The target is a DUF4262 domain-containing protein from Bacteroidota.

Target sequence: MTDEQIKEYFEKLNNNIKEYGYHVTNILESDSPGFCYSTGIYQTYKIPEIFISSLPKGLCSEIIENYVEAFKDGKEISLNEKLNFLTDRFPVYLIDVPITNLKEYVLSSIKIYGDKEFKYLQVIYPDIEGIFPNEAGYDYDQDIMGALKK

Starting minibinder sequence: NEDRDFEATAVDFLLGVSAFIGSASPEARRIFEELRAALEDRERFEELARRLYDALSPEDRARLRRVYDFPFSQ

Backbone model:
């Protein structure tokens, strides 16, 4: 791997963390669903990073920004319950995700954090009918990387 | 924008392959070196990525986080 091209990529990523508090990475879909994840939220604000499966980049960025604004001042994070303020489009859940389930996904975060501890939550969202992945009839192909509680 | 999304996806692919490319065939290693130089040329990168995938052993293909029909499935 050439050091120059990869170095420039991570320099941009690190600069975004310095200037804006975090960076959002969007991985294009292939045979598998695309996904988005944050890098730097844990370092900057001491709250977990965010992983989102299959949503468009713009919506992912909106949700992540609202998440940071809602919780960056140390407010308790409401896990495993429907939240109505991360986007106007639909309610979402925040669930814990073990890093071992994301080790082949959040590669930039693994590289940036190295041996340092970091944590992830996943945003869980409903389908067009408003059905969540843990409910009968769910119709989207969202990858669920943690335990979704009923 | 879409160019940044491609770059991120390409870097993800390179990071995934870099974990095992040192033990791959000489042809695979040669293509990987060309890929690393092609990050700013989407068409060339996508062509080289297809060629690399085809040059990998079945075992090495299985080491990628997902089977990429990468990114050229029409």
């Amino acid at each position: 791997m050439t050091d120059e091209q990869i170095k420039e990529y991570f320099e941009k990523l690190n600069n975004n963390i310095k200037e804006y508090g975090y960076h959002v990475t969007n991985i294009l879909e292939s045979d598998s669903p695309g996904f988005c994840y944050s890098t730097g939220i844990y370092q900057t604000y001491k709250i977990p990073e965010i992983f989102i499966s299959s949503l468009p980049k713009g919506l992912c960025s909106e949700i992540i920004e609202n998440y940071v604004e809602a919780f960056k001042d140390g407010k308790e994070i409401s896990l495993n319950e429907k939240l109505n303020f991360l986007t106007d489009r639909f309610p979402v859940y925040l669930i814990d995700v073990p890093i071992t389930n994301l080790k082949e996904y959040v590669l930039s975060s693994i590289k940036i954090y190295g041996d340092k501890e970091f944590k992830y939550l996943q945003v869980i969202y409903p389908d067009i009918e408003g059905i969540f992945p843990n409910e009968a009839g769910y119709d989207y192909d969202q990858d669920i990387m943690g335990a979704l509680k009923k | 924008n879409e160019d940044r999304d491609f770059e991120a996806t390409a870097v993800d692919f390179l990071l995934g392959v870099s974990a095992f490319i040192g033990s791959a065939s000489p042809e695979a290693r040669r293509i990987f070196e060309e890929l690393r130089a092609a990050l700013e040329d989407r068409e060339r990168f996508e062509e080289l990525a297809r060629r690399l995938y085809d040059a990998l052993s079945p075992e090495d293909r299985a080491r990628l986080r997902r089977v990429y029909d990468f990114p050229f499935s029409q």

All structures and binding changes described here are computed predictions, not measurements.

## Candidate 1

Can E33→V/D69→E be regarded as beneficial for engaging the target? No, the pair is predicted to be inconsequential and is not kept. Binder position 33 gives up only a glancing contact with target M1. The binder's D69 sits against the target's negatively charged D31, and glutamate preserves that pairing of like charges, so any repulsion probably remains.

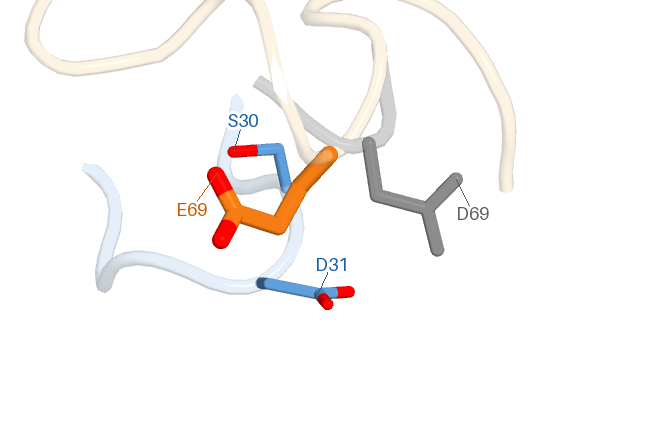
Binder D69→E near target S30 and D31, with the old side chain gray, the new one orange and target residues blue. Here and below, any dashes link polar atoms that lie close in one sampled model; the discussion ignores those that don't recur across predictions.

## Candidate 2

Would Y68→K disrupt binding to the target? No, it enhances predicted binding, giving the best design so far. The tyrosine, in a binder loop, only grazes target I27, and the lysine finds no lasting partner. These contacts do not explain the gain.

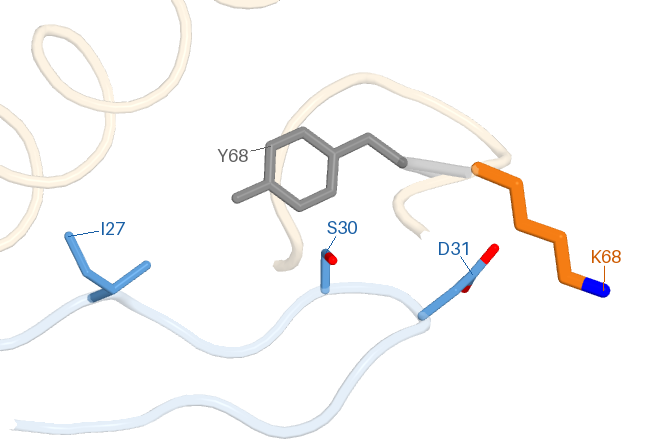
Binder Y68→K with target I27, S30 and D31.

## Candidate 3

D12→L: keep or toss, binding-wise? Toss; predicted binding worsens sharply. In the binder's first helix, D12 rests against target I27, whereas the leucine variant cannot be placed reliably on the target. Leucine is fairly close in size but has no charge or side-chain hydrogen bonds to offer, suggesting that this site needs polar chemistry.

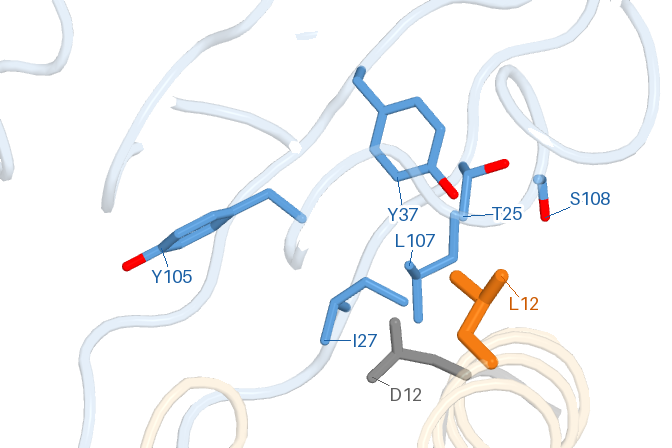
Binder D12→L, laid onto the earlier design's pose, with target residues including I27, Y37, L107 and S108.

## Candidate 4

Can E40→D/R65→Q be considered helpful? No, modelled binding is about the same, and neither substitution is retained. Either acid at binder loop position 40 just brushes target Q5. In the fourth helix, R65 lies against target E104 and Y105, while glutamine only skims target S32, so the arginine's contacts appear dispensable here.

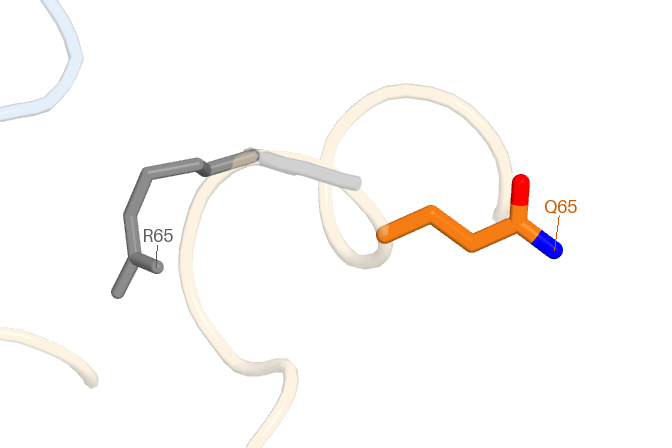
Binder R65→Q, with the old binder laid onto the new pose and no target residue near enough to draw.

## Candidate 5

Would R65→E disrupt binding? Yes, binding is predicted to weaken, so arginine stays. Glutamate loses the contacts with target E104 and Y105, and the binder shifts, although its D12 gains hydrogen bonds. Since neutral glutamine is tolerated in candidate 4, the cost may come from bringing a negative charge toward target E104.

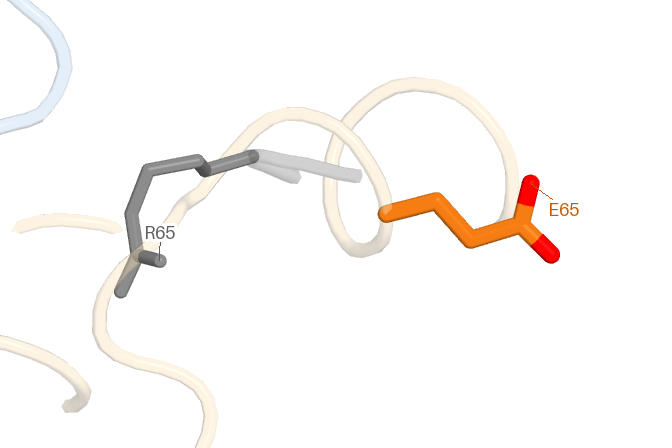
Binder R65→E, with the old binder overlaid on the new pose and no target residue within drawing range.

## Candidate 6

E7→W: keep or toss? Toss; computed binding is far worse. E7, in the binder's first helix, leans on target Y9 and, in the starting design, forms a salt bridge with target K12. With tryptophan, no dependable bound arrangement emerges. The large ring cannot pair charges with a lysine and may also crowd the site.

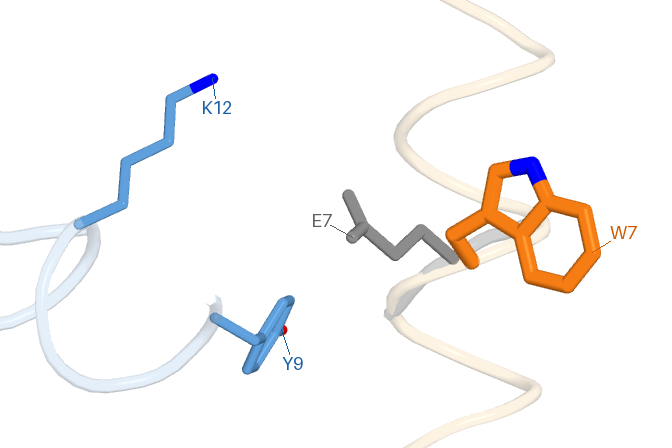
Binder E7→W with target Y9 and K12.

## Candidate 7

Can D69→G be regarded as beneficial? Yes, the predicted benefit is large, and it joins K68 in the best design so far. Glycine removes the binder acid beside target D31 and only lightly touches the target from I27 to S30. The binder shifts, and its D12 now hydrogen bonds to target Y37 and S108 and packs against L107.

Relief of charge repulsion, perhaps helped by a more flexible loop, is a plausible cause. The new D12 contacts also appear in candidate 5, so they alone do not guarantee a gain.

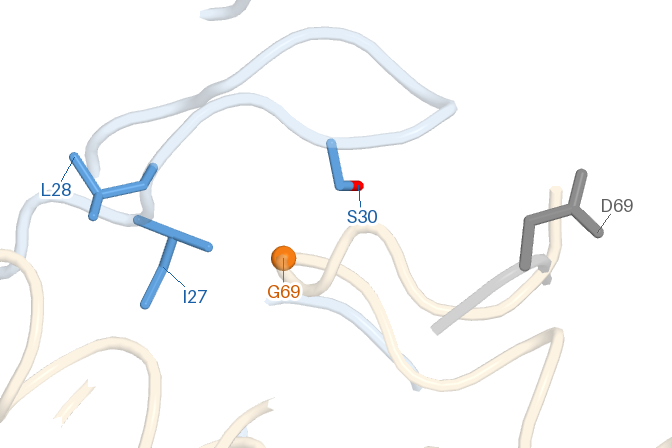
Binder D69→G with target I27, L28 and S30, the old binder laid onto the new pose.

## Candidate 8

Would L14→I disrupt binding? No, modelled binding looks undisturbed, and the best design so far stands. In the binder's first helix, isoleucine turns a faint contact with target I6 into closer packing. Exchanging these similar hydrophobic side chains seems too small a change to matter alone.

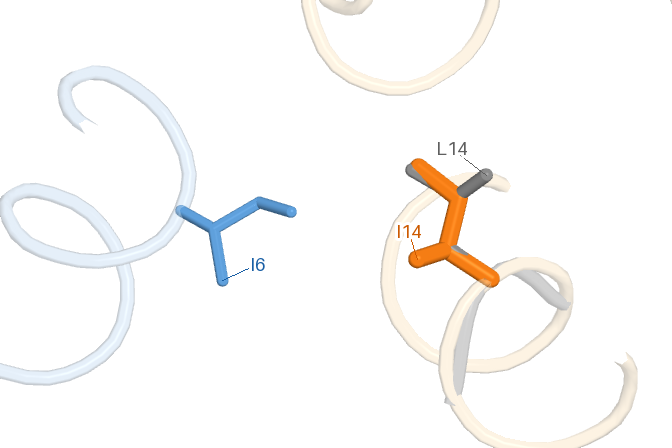
Binder L14→I with target I6.

## Candidate 9

D12→Y: keep or toss, as far as binding goes? Toss; binding is expected to worsen greatly. The binder's aspartate fits against target I27 and L107 while hydrogen bonding to Y37 and S108, but the tyrosine variant has no convincing placement. Tyrosine can form hydrogen bonds, yet its bulky ring probably cannot reproduce the geometry of a short carboxylate.

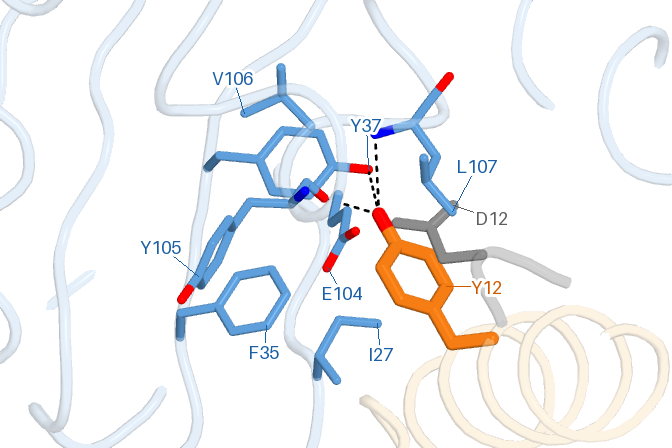
Binder D12→Y with target residues including I27, F35, Y37 and L107.

## Candidate 10

Can D12→R/Q74→F be counted as beneficial? No, the pair is predicted to be highly detrimental and is dropped. The binder's position becomes uncertain, leaving no new contacts to interpret. Its terminal Q74 only grazes target D31, whereas arginine at 12 replaces the partner of target Y37 and S108 with a long, positive side chain. That makes position 12 the likelier cause, though the pair does not isolate it.

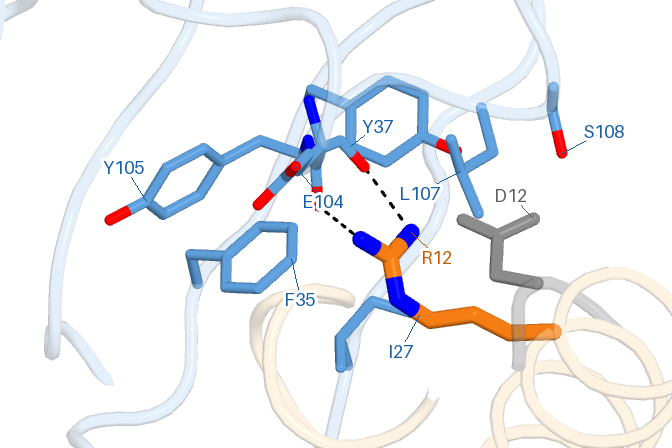
Binder D12→R with target residues including I27, Y37, L107 and S108.

## Candidate 11

Would R42→F/K68→Y disrupt binding? Yes, predicted binding is badly disrupted, so both are rejected. Position 42, in the binder's third helix, loses a marginal contact with target L28. Binder K68 by now lies against target F35 and Y105, while tyrosine merely brushes I27, S30, S32 and L107. Losing that packing may matter, and candidate 2 also favors lysine over tyrosine, but R42→F could share the blame.

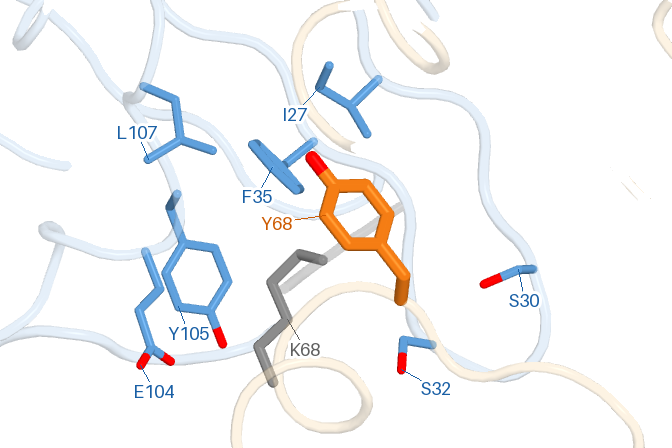
Binder K68→Y with target residues including I27, F35, Y105 and L107.

## Candidate 12

L15→V: keep or toss? Toss; modelled binding worsens. From the binder's first helix, leucine reaches target L107 and K111. Valine keeps L107 and meets target F10, but loses K111. Its shorter, beta-branched side chain may fill the space less well, and it is generally less suited to a helix.

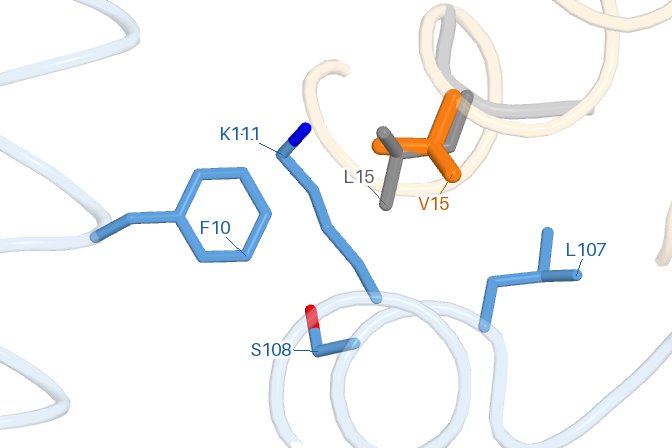
Binder L15→V with target F10, L107, S108 and K111.

## Candidate 13

Can L15→D be regarded as beneficial for engagement? No, it is strongly detrimental in the prediction, and leucine stays. Packing against target L107 and K111 gives way to a complex with no trustworthy arrangement. Despite the nearby lysine, putting a charge against a largely hydrophobic patch probably costs more than any salt bridge could repay.

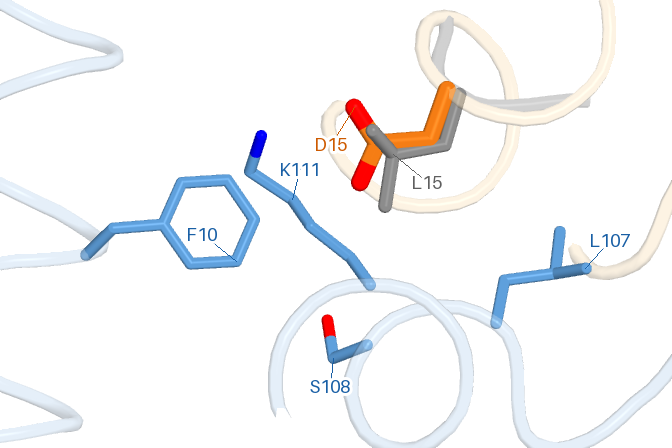
Binder L15→D, laid onto the earlier design's pose, with target F10, L107, S108 and K111.

## Candidate 14

Would L14→I/F45→R disrupt binding? No, the pair enhances computed binding, and both enter the best design so far. Where binder L14 only grazes target I6, isoleucine packs against M1 and I6, and binder V11 also reaches I6. Position 45, in the third helix, has no stable target contact before or after. Because L14→I alone is neutral, the gain seems to need F45→R, by itself or in combination, though the contacts do not show why.

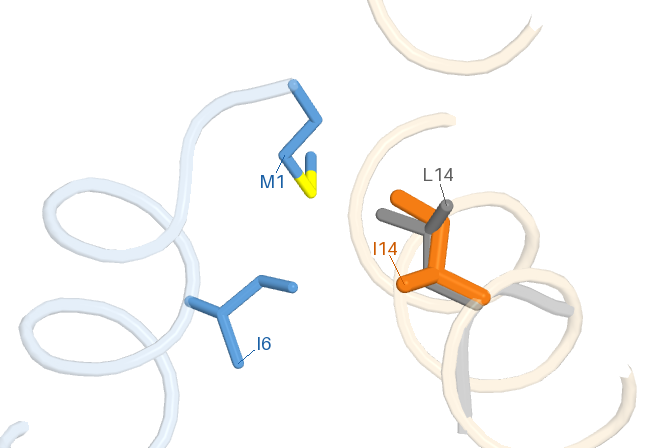
Binder L14→I with target M1 and I6.

## Candidate 15

K68→P: keep or toss, binding-wise? Either; predicted binding is essentially unaffected, and lysine remains. The binder's lysine lies along target F35, E104 and Y105, while proline meets F35 and L107. A positive charge therefore seems optional here, and the shared packing against F35 may count for more.

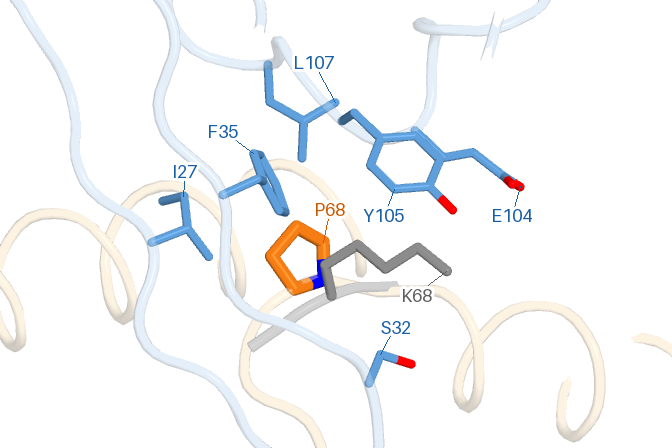
Binder K68→P with target residues including F35, E104, Y105 and L107.

## Candidate 16

Can I14→V/F70→M be considered beneficial? No, the pair is inconsequential for modelled binding and is not adopted. Valine at binder position 14 preserves the packing against target M1 and I6. At loop position 70, methionine skims target S30 just as phenylalanine does. Both substitutions conserve hydrophobic character, which may explain the tolerance.

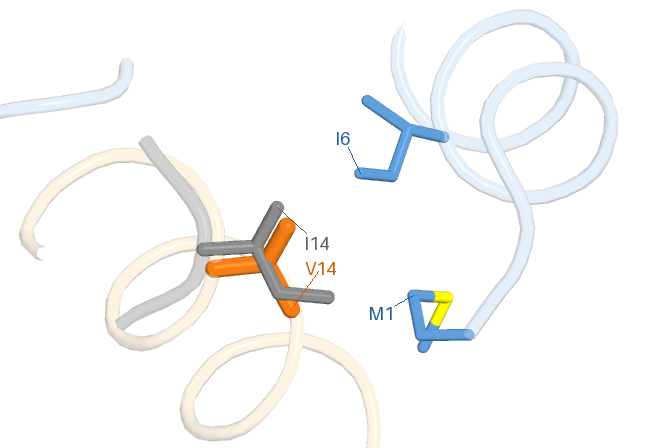
Binder I14→V with target M1 and I6.

## Candidate 17

Would F70→R disrupt binding? Yes, severe disruption is predicted, so phenylalanine stays. Arginine replaces a slight touch on target S30 with packing and a salt bridge to D31. Elsewhere, however, binder E7 loses its salt bridge to target K12, and binder V11 and L15 lose target I6 and K111, respectively. The new loop contact appears to come at the expense of the first helix.

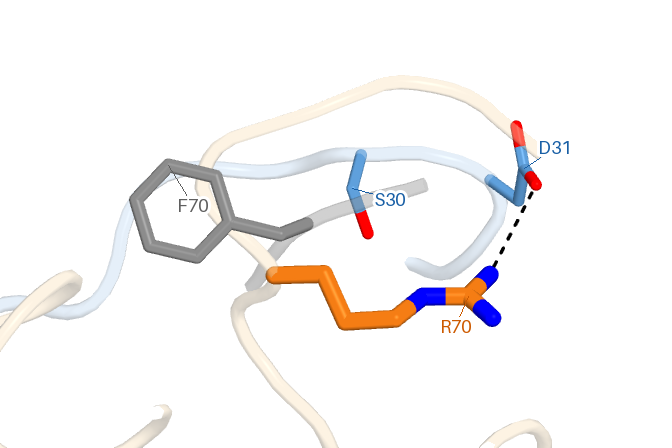
Binder F70→R with target S30 and D31.

## Candidate 18

R66→K: keep or toss? Either; expected binding is about the same, and arginine is retained. In the binder's fourth helix, R66 packs against target E104 and forms a salt bridge with it. Lysine keeps the packing and the positive charge without the bridge, suggesting that the bridge itself adds little.

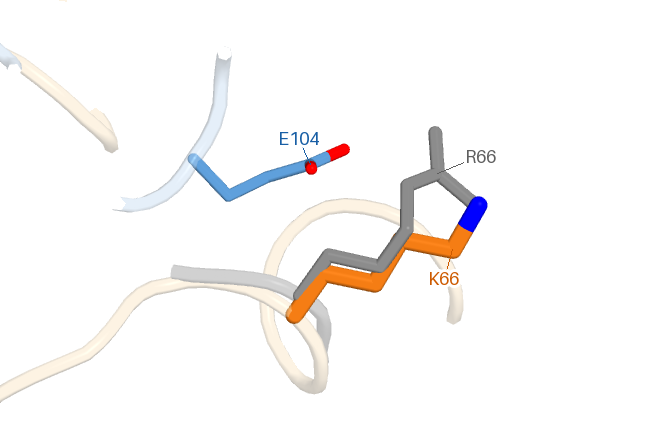
Binder R66→K with target E104.

## Candidate 19

Can E40→G be regarded as beneficial? No, it is predicted to be inconsequential and is left out. Neither glutamate nor glycine at this binder loop position holds a consistent contact with the target, so there is probably little to lose or gain.

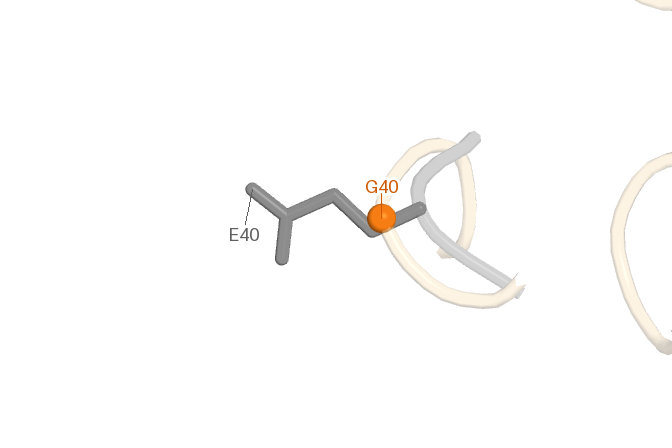
Binder E40→G, with no target residue close enough to draw.

## What the predictions favor

The best design overall is candidate 14, which carries L14→I/F45→R/Y68→K/D69→G. Its interface is modelled with confidence, and its predicted binding is far better than that of the start.

Final sequence: NEDRDFEATAVDFILGVSAFIGSASPEARRIFEELRAALEDRERREELARRLYDALSPEDRARLRRVKGFPFSQ

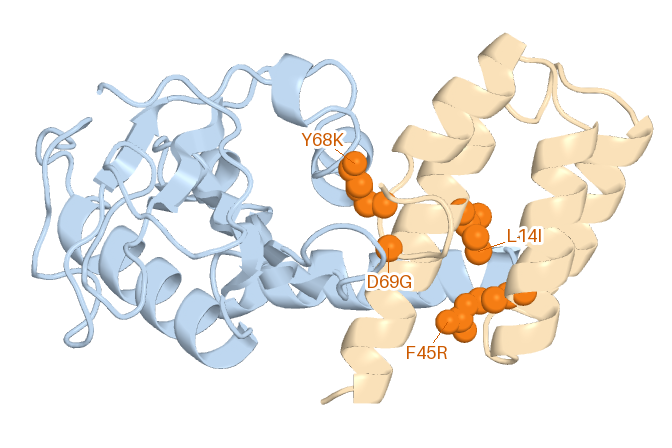
The whole final complex, with the target pale blue, the binder pale orange and side chains that differ from the start as orange spheres.

The binder's first helix carries most of the modelled interface. The predictions favor a short acid at position 12, where aspartate hydrogen bonds to target Y37 and S108, and leucine at 15, against target F10, L107 and K111. Hydrophobic side chains at binder positions 11 and 14 cover target M1 and I6, with some latitude at 14. Binder E7 pairs with target K12 and binder D5 with target K57, although the roles of D5 and V11 rest on contacts alone.

Near the binder's C terminus, the predictions favor lysine or proline at 68, packing against target F35, and glycine at 69. Position 70 accepts phenylalanine or methionine, and 66 accepts arginine or lysine beside target E104. Binder R45 is favored alongside I14, despite having no clear interface role.

The choices to avoid in the binder are hydrophobic or bulky residues at 12, valine or aspartate at 15, tryptophan at 7, acids at 65 and 69, tyrosine at 68 and arginine at 70. Against this target, keeping the first helix well seated appears to matter more than adding a salt bridge at the edge.